The target, a bacterial DUF1440 domain-containing protein: MSLIRSLATGVAAGAVAGAAGTIAMDAVWYRRYRKGGGRARFTRWEFADDVTTWDDASAPGQVGRKALELLTGETPPDSWARPATNAVHWATGVGWGAVFGLAGAVVSRATASYATASRTGGTRAIAARVALAASLGPAAWLTSYATLPLLGVYRPIWKYDAGTLGKDLSAHLVFGLVTASTHALLTWRKR

The starting design, a 63-residue minibinder: DEKLKKAKEAAMYMTDKELEELREYLKEHEDSGDPFVRKLLKHVENAMRRYGILYDPNFPPRF

Backbone model:
């Protein structure tokens, strides 16, 4: 298999896996929403049907708002709030999945020379893939707290209670676990 | 409204507990008829939902 085909396959599988991970993470948040008394059906909730103004929009929508303001010089009408929220939310999850898939393909090619040559080489190759998989959720979580305060979308990380940070991290760990597992299932026969 | 803009900016520097206390104070005065109270309460609750402090939005609160 050519290098380009290997990388493209990894990226495509990663994007699909990122979508699955996003659903899984959102299921965690939906369960929390329901336990807190929320009554909206999952699809209305998932696709932000009740977002009608920019002030109603969640954090992905605020990132979209700021990106559009930067690119166009003005705030788009409130009718853009819902599509921007959905676009940024899903692009983020799918994008992390694609990056993970690219990184996975690179690691697989970098370890190919020793992965089947010896037991020690095989163990090293597996360890590299496990480390990559384990880092996905924490990387996505940390990136948000490192970058979004610069946009005013989040507060600086030290303003959050540890419980709030931990709930967010646990949701991202679910994202990372499901994304990595789905990617592994999509690619396990293509060695 | 400059007073409201300054109050919204100040909320960016509040901890989770400070935001909870501000929300409680504003809710106690919600029926005062003061539009500043109503507008600031809406902003604070929306911010708390974005920050994951309130888990009752009709949509995912985050990325």
């Amino acid at each position: 298999m050519s290098l380009i085909r290997s990388l493209a396959t990894g990226v495509a599988a990663g994007a699909v896996a990122g979508a699955a991970g996003t659903i899984a993470m959102d299921a965690v948040w939906y369960r929390r929403y329901r336990k807190g008394g929320g009554r909206a059906r999952f699809t209305r909730w998932e696709f932000a049907d009740d977002v009608t103004t920019w002030d109603d929009a969640s954090a992905p929508g605020q990132v979209g708002r700021k990106a559009l303001e930067l690119l166009t010089g003005e705030t788009p009408p409130d009718s853009w709030a819902r599509p921007a929220t959905n676009a940024v939310h899903w692009a983020t999850g799918v994008g992390w999945g694609a990056v993970f898939g690219l990184a996975g393909a690179v690691v697989s090619r970098a370890t190919a020379s020793y992965a089947t040559a010896s037991r020690t080489g095989g163990t090293r190759a597996i360890a590299a893939r496990v480390a990559l998989a384990a880092s996905l959720g924490p990387a996505a979580w940390l990136t948000s707290y490192a970058t979004l305060p610069l946009l005013g979308v989040y507060r600086p990380i030290w303003k959050y209670d540890a419980g709030t940070l931990g709930k967010d991290l646990s949701a991202h760990l679910v994202f990372g676990l499901v994304t990595a597992s789905t990617h592994a299932l999509l690619t396990w026969r293509k060695r | 409204d400059e007073k409201l803009k300054k109050a919204k900016e100040a909320a960016m520097y509040m901890t989770d507990k400070e935001l909870e206390e501000l929300r409680e104070y504003l809710k106690e005065h919600e029926d005062s008829g003061d539009p500043f109270v109503r507008k600031l309460l809406k902003h604070v609750e929306n911010a708390m939902r974005r920050y994951g402090i309130l888990y009752d939005p009709n949509f995912p609160p985050r990325f």

The site spans several helices and loops of the target. On one side, a loop presents Tyr154, Arg155 and Tyr160, with Lys159 alongside. On the other lie Trp29, Trp45, the stretch from Asp55 to Val63, and a largely nonpolar patch including Val88 and Leu148. The binder starts with its first two helices near Arg155, its third reaching across toward the target's Ser58, and its C-terminal tail along the tryptophans.

Structures and outcomes here are computed, not measured, so every verdict on binding is a prediction. Each design is made from the running best and compared with it, and all substitutions are in the binder.

## Design 1: D56L

D56L is computed to be unfavorable. The binder's Asp56 sits in the tail and only grazes the target's Tyr33, yet with leucine there the complex has no reliable pose. So slight a contact does not explain the loss, though aspartate may help shape the loop or suit its exposure to water. The starting design remains the running best.

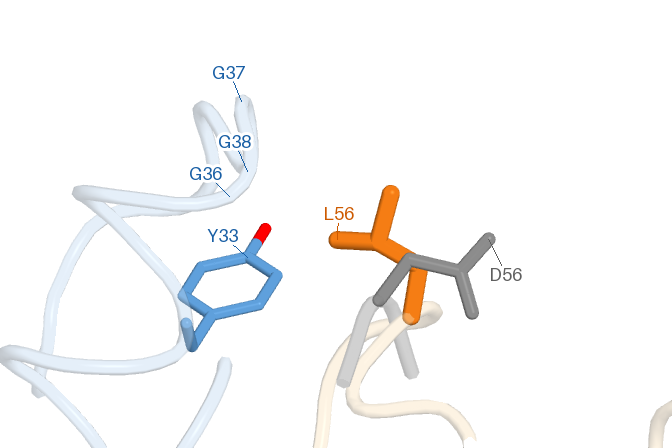
D56L near the target's Tyr33 and Gly36 to Gly38, with the old side chain in gray, the new one in orange and target residues in blue. These views use one predicted model apiece and draw its polar contacts as dashes; a bond that most other predictions lack is treated as absent in the text.

## Design 2: R50V and F63I

Together, R50V and F63I are computed to be unfavorable, and the binder cannot be placed with confidence. Before the change, Arg50 in the third helix lies against the target's Ala57, Ser58 and Gln62, while the terminal Phe63 nestles among its Ala59, Pro60, Val63, Val88, Thr92 and Leu148. Isoleucine may fill that greasy patch less well than a broad ring, and valine is a poor helix former. Either could be responsible, and neither is kept.

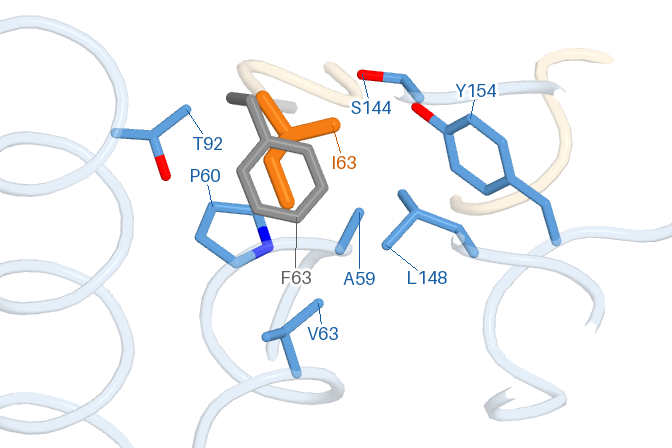
F63I among the target's Ala59, Pro60, Val63, Thr92 and Leu148.

## Design 3: A11V and F59W

The pairing of A11V with F59W is computed to be favorable. Position 11, in the first helix, only brushes the target's Arg155 with either side chain. In the tail, Phe59 rests on the target's Ala48, Val51 and Asp56 to Ser58, with a backbone hydrogen bond to Trp45. The larger Trp59 instead lies against the target's Trp45, Glu46, Ala48, Ser58, Thr85 and His89, and the binder's Gly52 gains a backbone hydrogen bond to the target's Lys167.

The indole's broader surface is a plausible source of the gain, although the two changes are not separated. Both enter the running best.

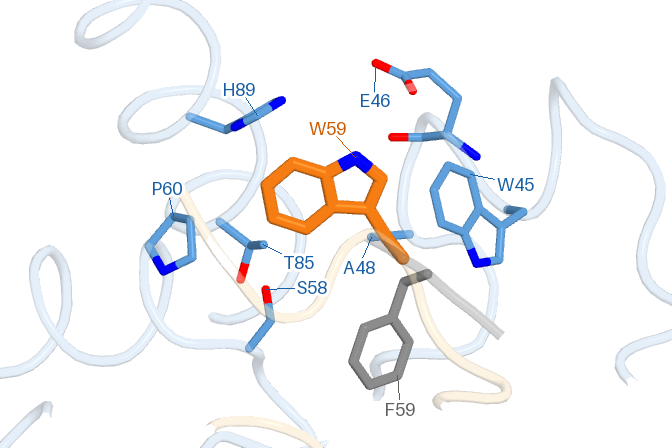
F59W beside the target's Trp45, Glu46, Ala48, Ser58, Thr85 and His89.

## Design 4: K42N and W59F

Making K42N and W59F is computed to be unfavorable. In the third helix, Asn42 forms a hydrogen bond to the target's Asp56, which Lys42 had scarcely reached. The restored Phe59 contacts the target's Ala48, Val51, Ala57 and Ser58 but gives up Trp45, Glu46, Thr85 and His89. This fits a preference for the larger ring, though losing a positive charge near an aspartate may also cost something. Lys42 and Trp59 stay.

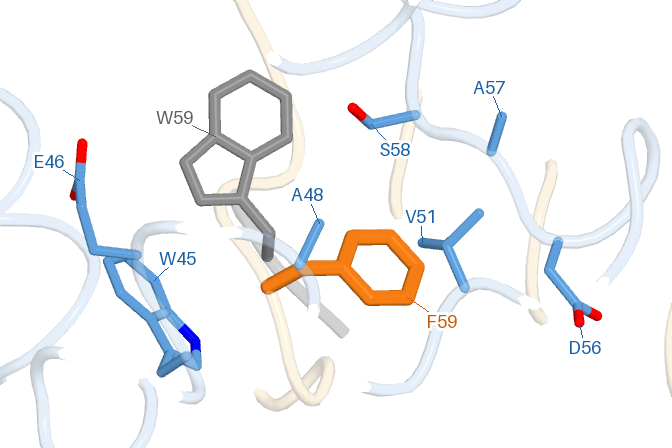
W59F with the target's Trp45, Glu46, Ala48, Val51 and Asp56 to Ser58.

## Design 5: Y51F and G52P

Y51F with G52P is computed to be strongly unfavorable, leaving no dependable pose. Tyr51 ends the third helix against the target's Arg155 and Tyr160, and Gly52 begins the tail with its backbone bond to the target's Lys167. Phenylalanine removes only a hydroxyl, whereas proline removes a backbone NH and forbids many turns open to glycine. Chemistry makes proline the likelier culprit, but this design cannot settle that. Both are dropped.

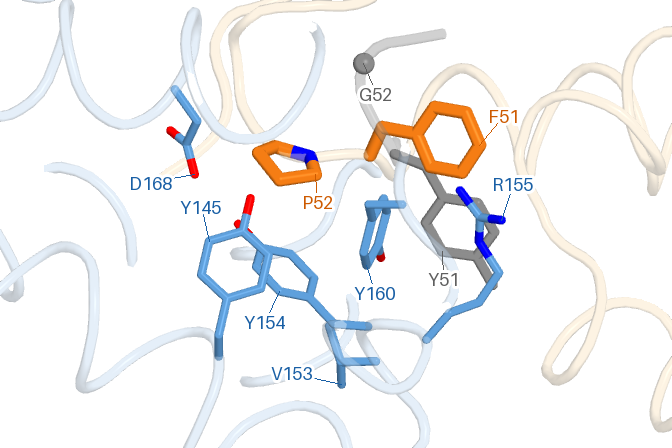
Y51F and G52P near the target's Tyr154, Arg155, Tyr160 and Asp168.

## Design 6: K17Y

On its own, K17Y is computed to be highly unfavorable, and no convincing complex emerges. Lys17, in the binder's second helix, has no consistent contact with the target, so lost contacts cannot account for this. Its charge might complement the target's nearby Asp161 or support the binder's own helix. The lysine is retained.

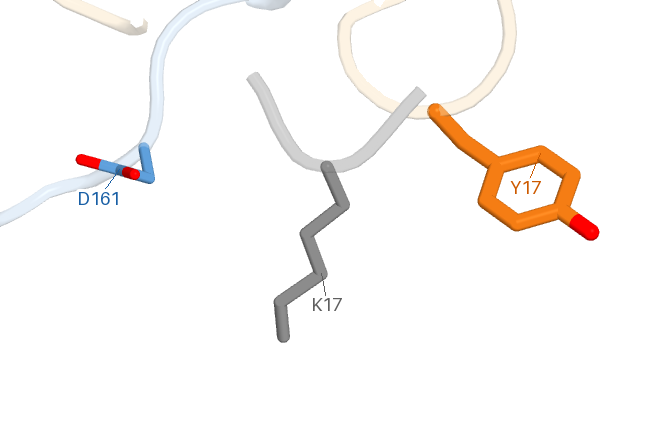
K17Y near the target's Asp161.

## Design 7: M12R and H43Y

For M12R plus H43Y, the computed result is strongly unfavorable, with the binder's placement uncertain. Met12 in the first helix rests on the target's Gly152, while His43 in the third makes no lasting target contact. Arginine at 12 could bring an unwelcome positive charge toward the target's Arg155, or the bulkier tyrosine could disturb the binder itself. The running best is unchanged.

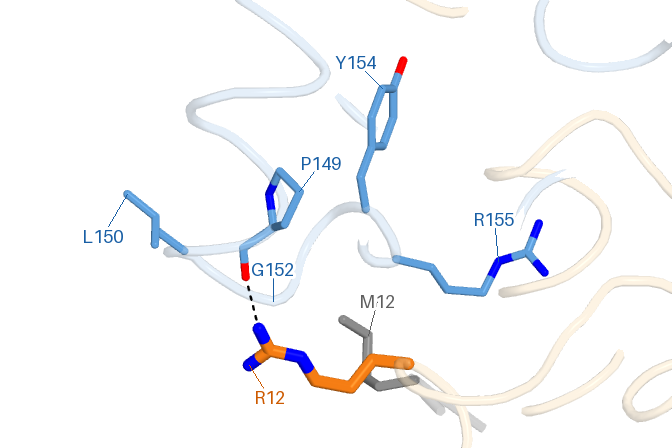
M12R beside the target's Pro149, Leu150, Gly152, Tyr154 and Arg155.

## Design 8: W59Y and P60K

W59Y and P60K are computed to be roughly neutral as a pair. The pose shifts, and Tyr59 makes only glancing contact with the target's Ser58 and Ala59 where tryptophan had packed broadly. Lys60 keeps proline's contact with the target's Trp45 and adds a salt bridge to Asp50, but loses the packing on Asp26 and a backbone bond to Ser58.

Elsewhere, the binder's Lys8 and His43 engage the target's Asp55, while its Tyr13 and Asp16 lose their backbone bonds to the target's Lys159. New polar contacts appear to offset the losses, and neither substitution is carried forward.

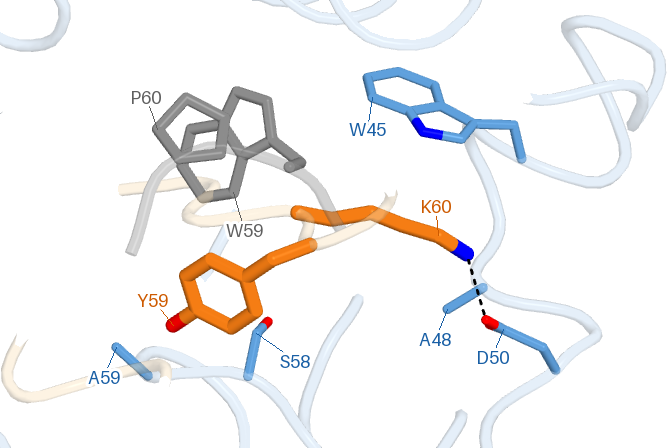
W59Y and P60K near the target's Trp45, Asp50, Ser58 and Ala59, with the old binder laid onto the new pose.

## Design 9: R50I

The single substitution R50I is computed to be favorable. Arg50 hydrogen-bonds to the backbone of the target's Asp55 and leans on Ser58 and Gln62. Isoleucine gives up the hydrogen bond, keeps the other two contacts, and adds the target's Ala59, Val153 and Tyr154. A compact nonpolar side chain seems to fit well between these two stretches of the target.

The tail adjusts too, with Trp59 gaining a backbone bond to the target's Trp45 while leaving Glu46 and Thr85, and Gly52 losing its bond to the target's Lys167. Ile50 joins the running best.

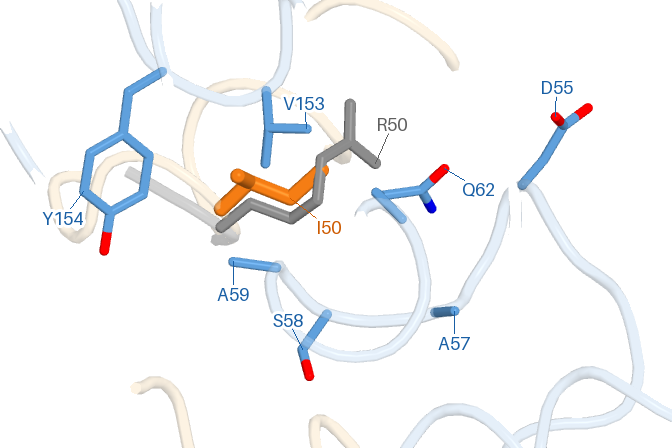
R50I between the target's Asp55 to Gln62 stretch and its Val153 and Tyr154.

## Design 10: P57G and R62K

Combining P57G and R62K in the tail is computed to be favorable. Pro57 packs against the target's Tyr33 and bonds to it through the backbone. Gly57 makes its backbone bond to the target's Trp45 instead, and the binder's Asn58 takes up a hydrogen bond to Tyr33. Lys62 preserves arginine's packing on the target's Trp29, hydrogen bonds to His89 and Tyr154, and salt bridge to Asp168, against which it now also packs.

The binder's Asn46 gains a hydrogen bond to the target's Asp56, while Pro60 and Pro61 each shed some packing. Glycine's flexibility may let the tail settle better, but the credit belongs to the pair, and both are carried forward.

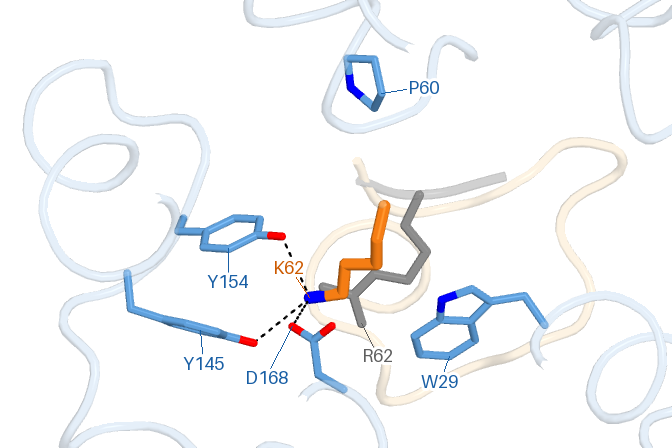
R62K among the target's Trp29, Pro60, Tyr145, Tyr154 and Asp168.

## Design 11: Y51F

Taken alone, Y51F is computed to make little difference. Phenylalanine lies against the target's Tyr154, Arg155 and Tyr160 just as tyrosine does, and the binder's Met12 picks up a contact with Tyr154. The ring apparently does the work without needing its hydroxyl. That points further toward G52P as the trouble in design 5, although the binder has changed since then. Tyr51 stays in the running best.

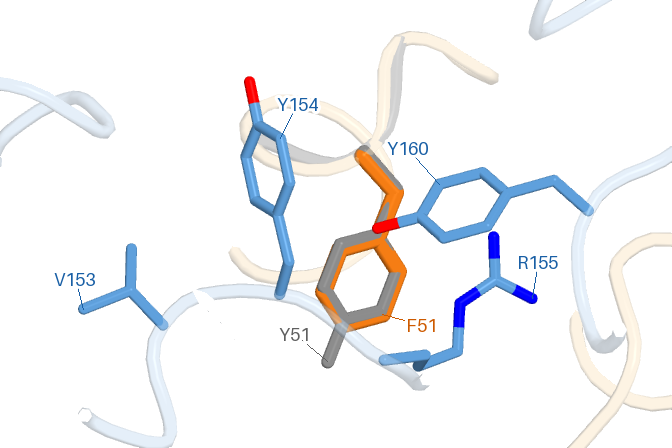
Y51F against the target's Val153, Tyr154, Arg155 and Tyr160.

## Design 12: D16E and G57V

D16E alongside G57V is computed to be strongly unfavorable. Asp16, at the start of the second helix, forms a salt bridge with the target's Arg155, packs on Tyr160 and Asp161, and hydrogen-bonds to Thr164 and the backbones of Lys159 and Asp161. Glutamate, one carbon longer, keeps those hydrogen bonds but loses the salt bridge and the Tyr160 contact. The binder's Met14 and Leu19 also let go of Arg155, though Met12 gains a backbone bond to it.

In the tail, Val57 loses glycine's bond to the target's Trp45 and hardly touches it or Tyr33. With damage at both places, neither substitution can take all the blame, and both are discarded.

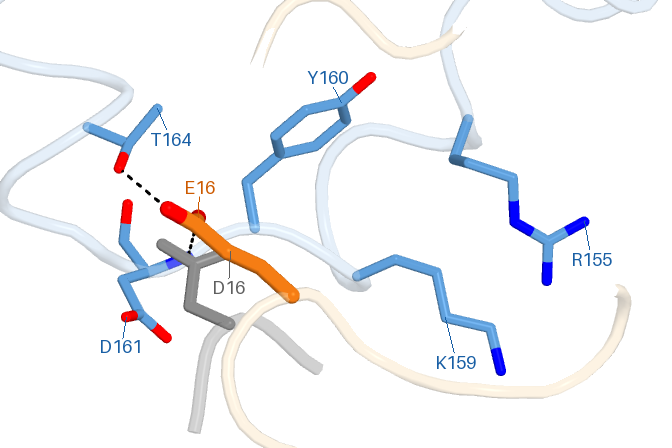
D16E with the target's Arg155, Lys159, Tyr160, Asp161 and Thr164.

## Design 13: I50R and K62S

The computed effect of I50R with K62S is about neutral. Arg50 touches the target's Ser58 and Gln62 but gives up Ala59 and Tyr154. Ser62 loses the links to the target's Asp168 and Tyr154, keeps the backbone bond to His89, and hydrogen-bonds to Trp29. The binder's Phe63 adds a backbone bond to His89, while Pro60 and Pro61 lose theirs to the target's Ser58 and Ala59.

Given design 9, serine may be making up for the loss of isoleucine, or isoleucine's advantage may depend on context. Either way, the Asp168 salt bridge looks dispensable in this combination. The running best keeps Ile50 and Lys62.

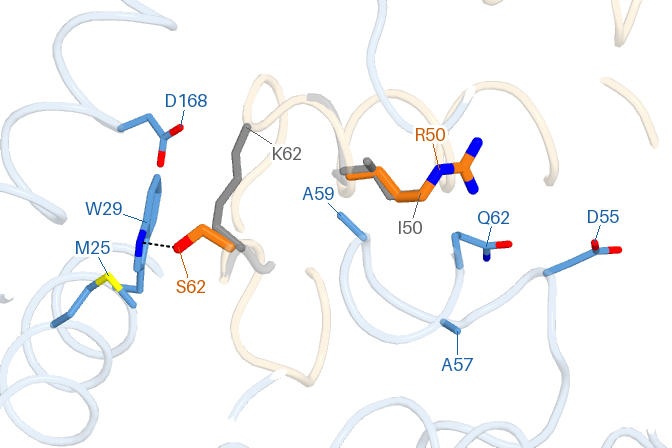
K62S and I50R with the target's Met25, Trp29, Asp55, Ala59, Gln62 and Asp168.

## Design 14: D16P and I53L

A design carrying D16P and I53L is computed to be very unfavorable and yields no trustworthy pose. Proline has neither the carboxylate that meets the target's Arg155 nor a backbone NH to donate, so it cannot reproduce Asp16's network. Ile53, in the tail, only skims the target's Arg155 and Thr164, and leucine is a mild replacement. Position 16 is the stronger suspect, though it is not isolated. Neither change is adopted.

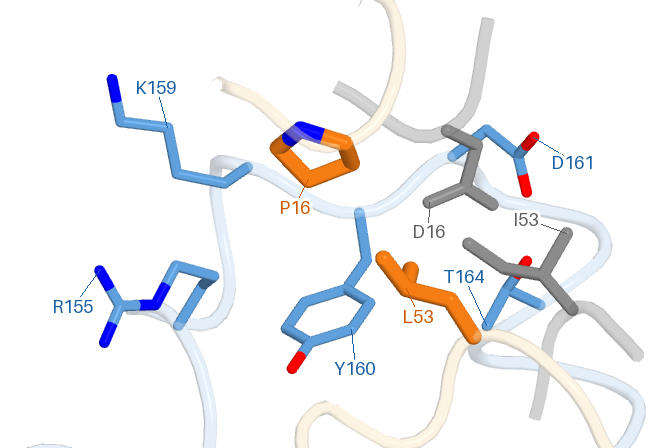
D16P and I53L near the target's Arg155, Lys159, Tyr160, Asp161 and Thr164.

## Design 15: Y51E and Y55W

Y51E and Y55W together are computed to be strongly unfavorable. Glu51 gains a salt bridge with the target's Arg155 and a hydrogen bond to Tyr160, but loses the packing on Tyr154. In the tail, Trp55 still rests on the target's Trp29 and Arg32, but merely touches Lys167 where tyrosine had made a hydrogen bond. The binder's Lys62 also loses its bond to the target's Tyr154.

The new polar contacts may not repay the loss of a ring and the cost of stripping water from a carboxylate, though Trp55 could share the blame. Both substitutions are left behind.

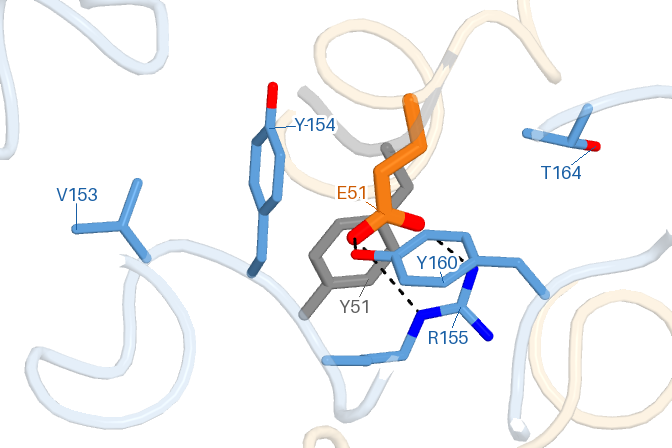
Y51E beside the target's Val153, Tyr154, Arg155, Tyr160 and Thr164.

## What the target wants

The best overall is design 10, which carries A11V, R50I, P57G, F59W and R62K. It is predicted to bind far better than the starting design, with a confidently modeled interface.

Its sequence: DEKLKKAKEAVMYMTDKELEELREYLKEHEDSGDPFVRKLLKHVENAMRIYGILYDGNWPPKF

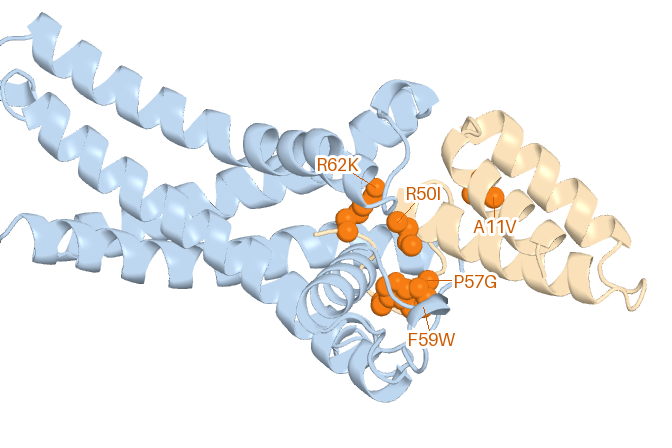
The final complex, with the target in pale blue, the binder in pale orange and side chains that differ from the start as orange spheres.

Around the target's Arg155 loop, the predictions favor a short acidic side chain at binder position 16, supported by backbone hydrogen bonds from positions 13 and 14. Position 51 suits an aromatic ring, with tyrosine and phenylalanine doing about equally well. At 50, isoleucine is favored for bridging the target's Ala59 and Tyr154, though arginine holds its own when paired with Ser62.

Along the tail, the favored design has Tyr55 against the target's Trp29 and Arg32, a flexible Gly57 bonding to its Trp45, a large ring at 59, and Phe63 in the nonpolar patch by its Val88 and Leu148. Lysine at 62 reaches the target's Asp168, but the backbone bond to His89 is what arginine, lysine and serine all share.

The predictions argue against proline at 16 or 52, glutamate at 16 or 51, and valine at 57, though each was tried only alongside another change. They also warn against treating lightly contacting residues as free to vary: D56L and K17Y each lose the modeled pose unaided.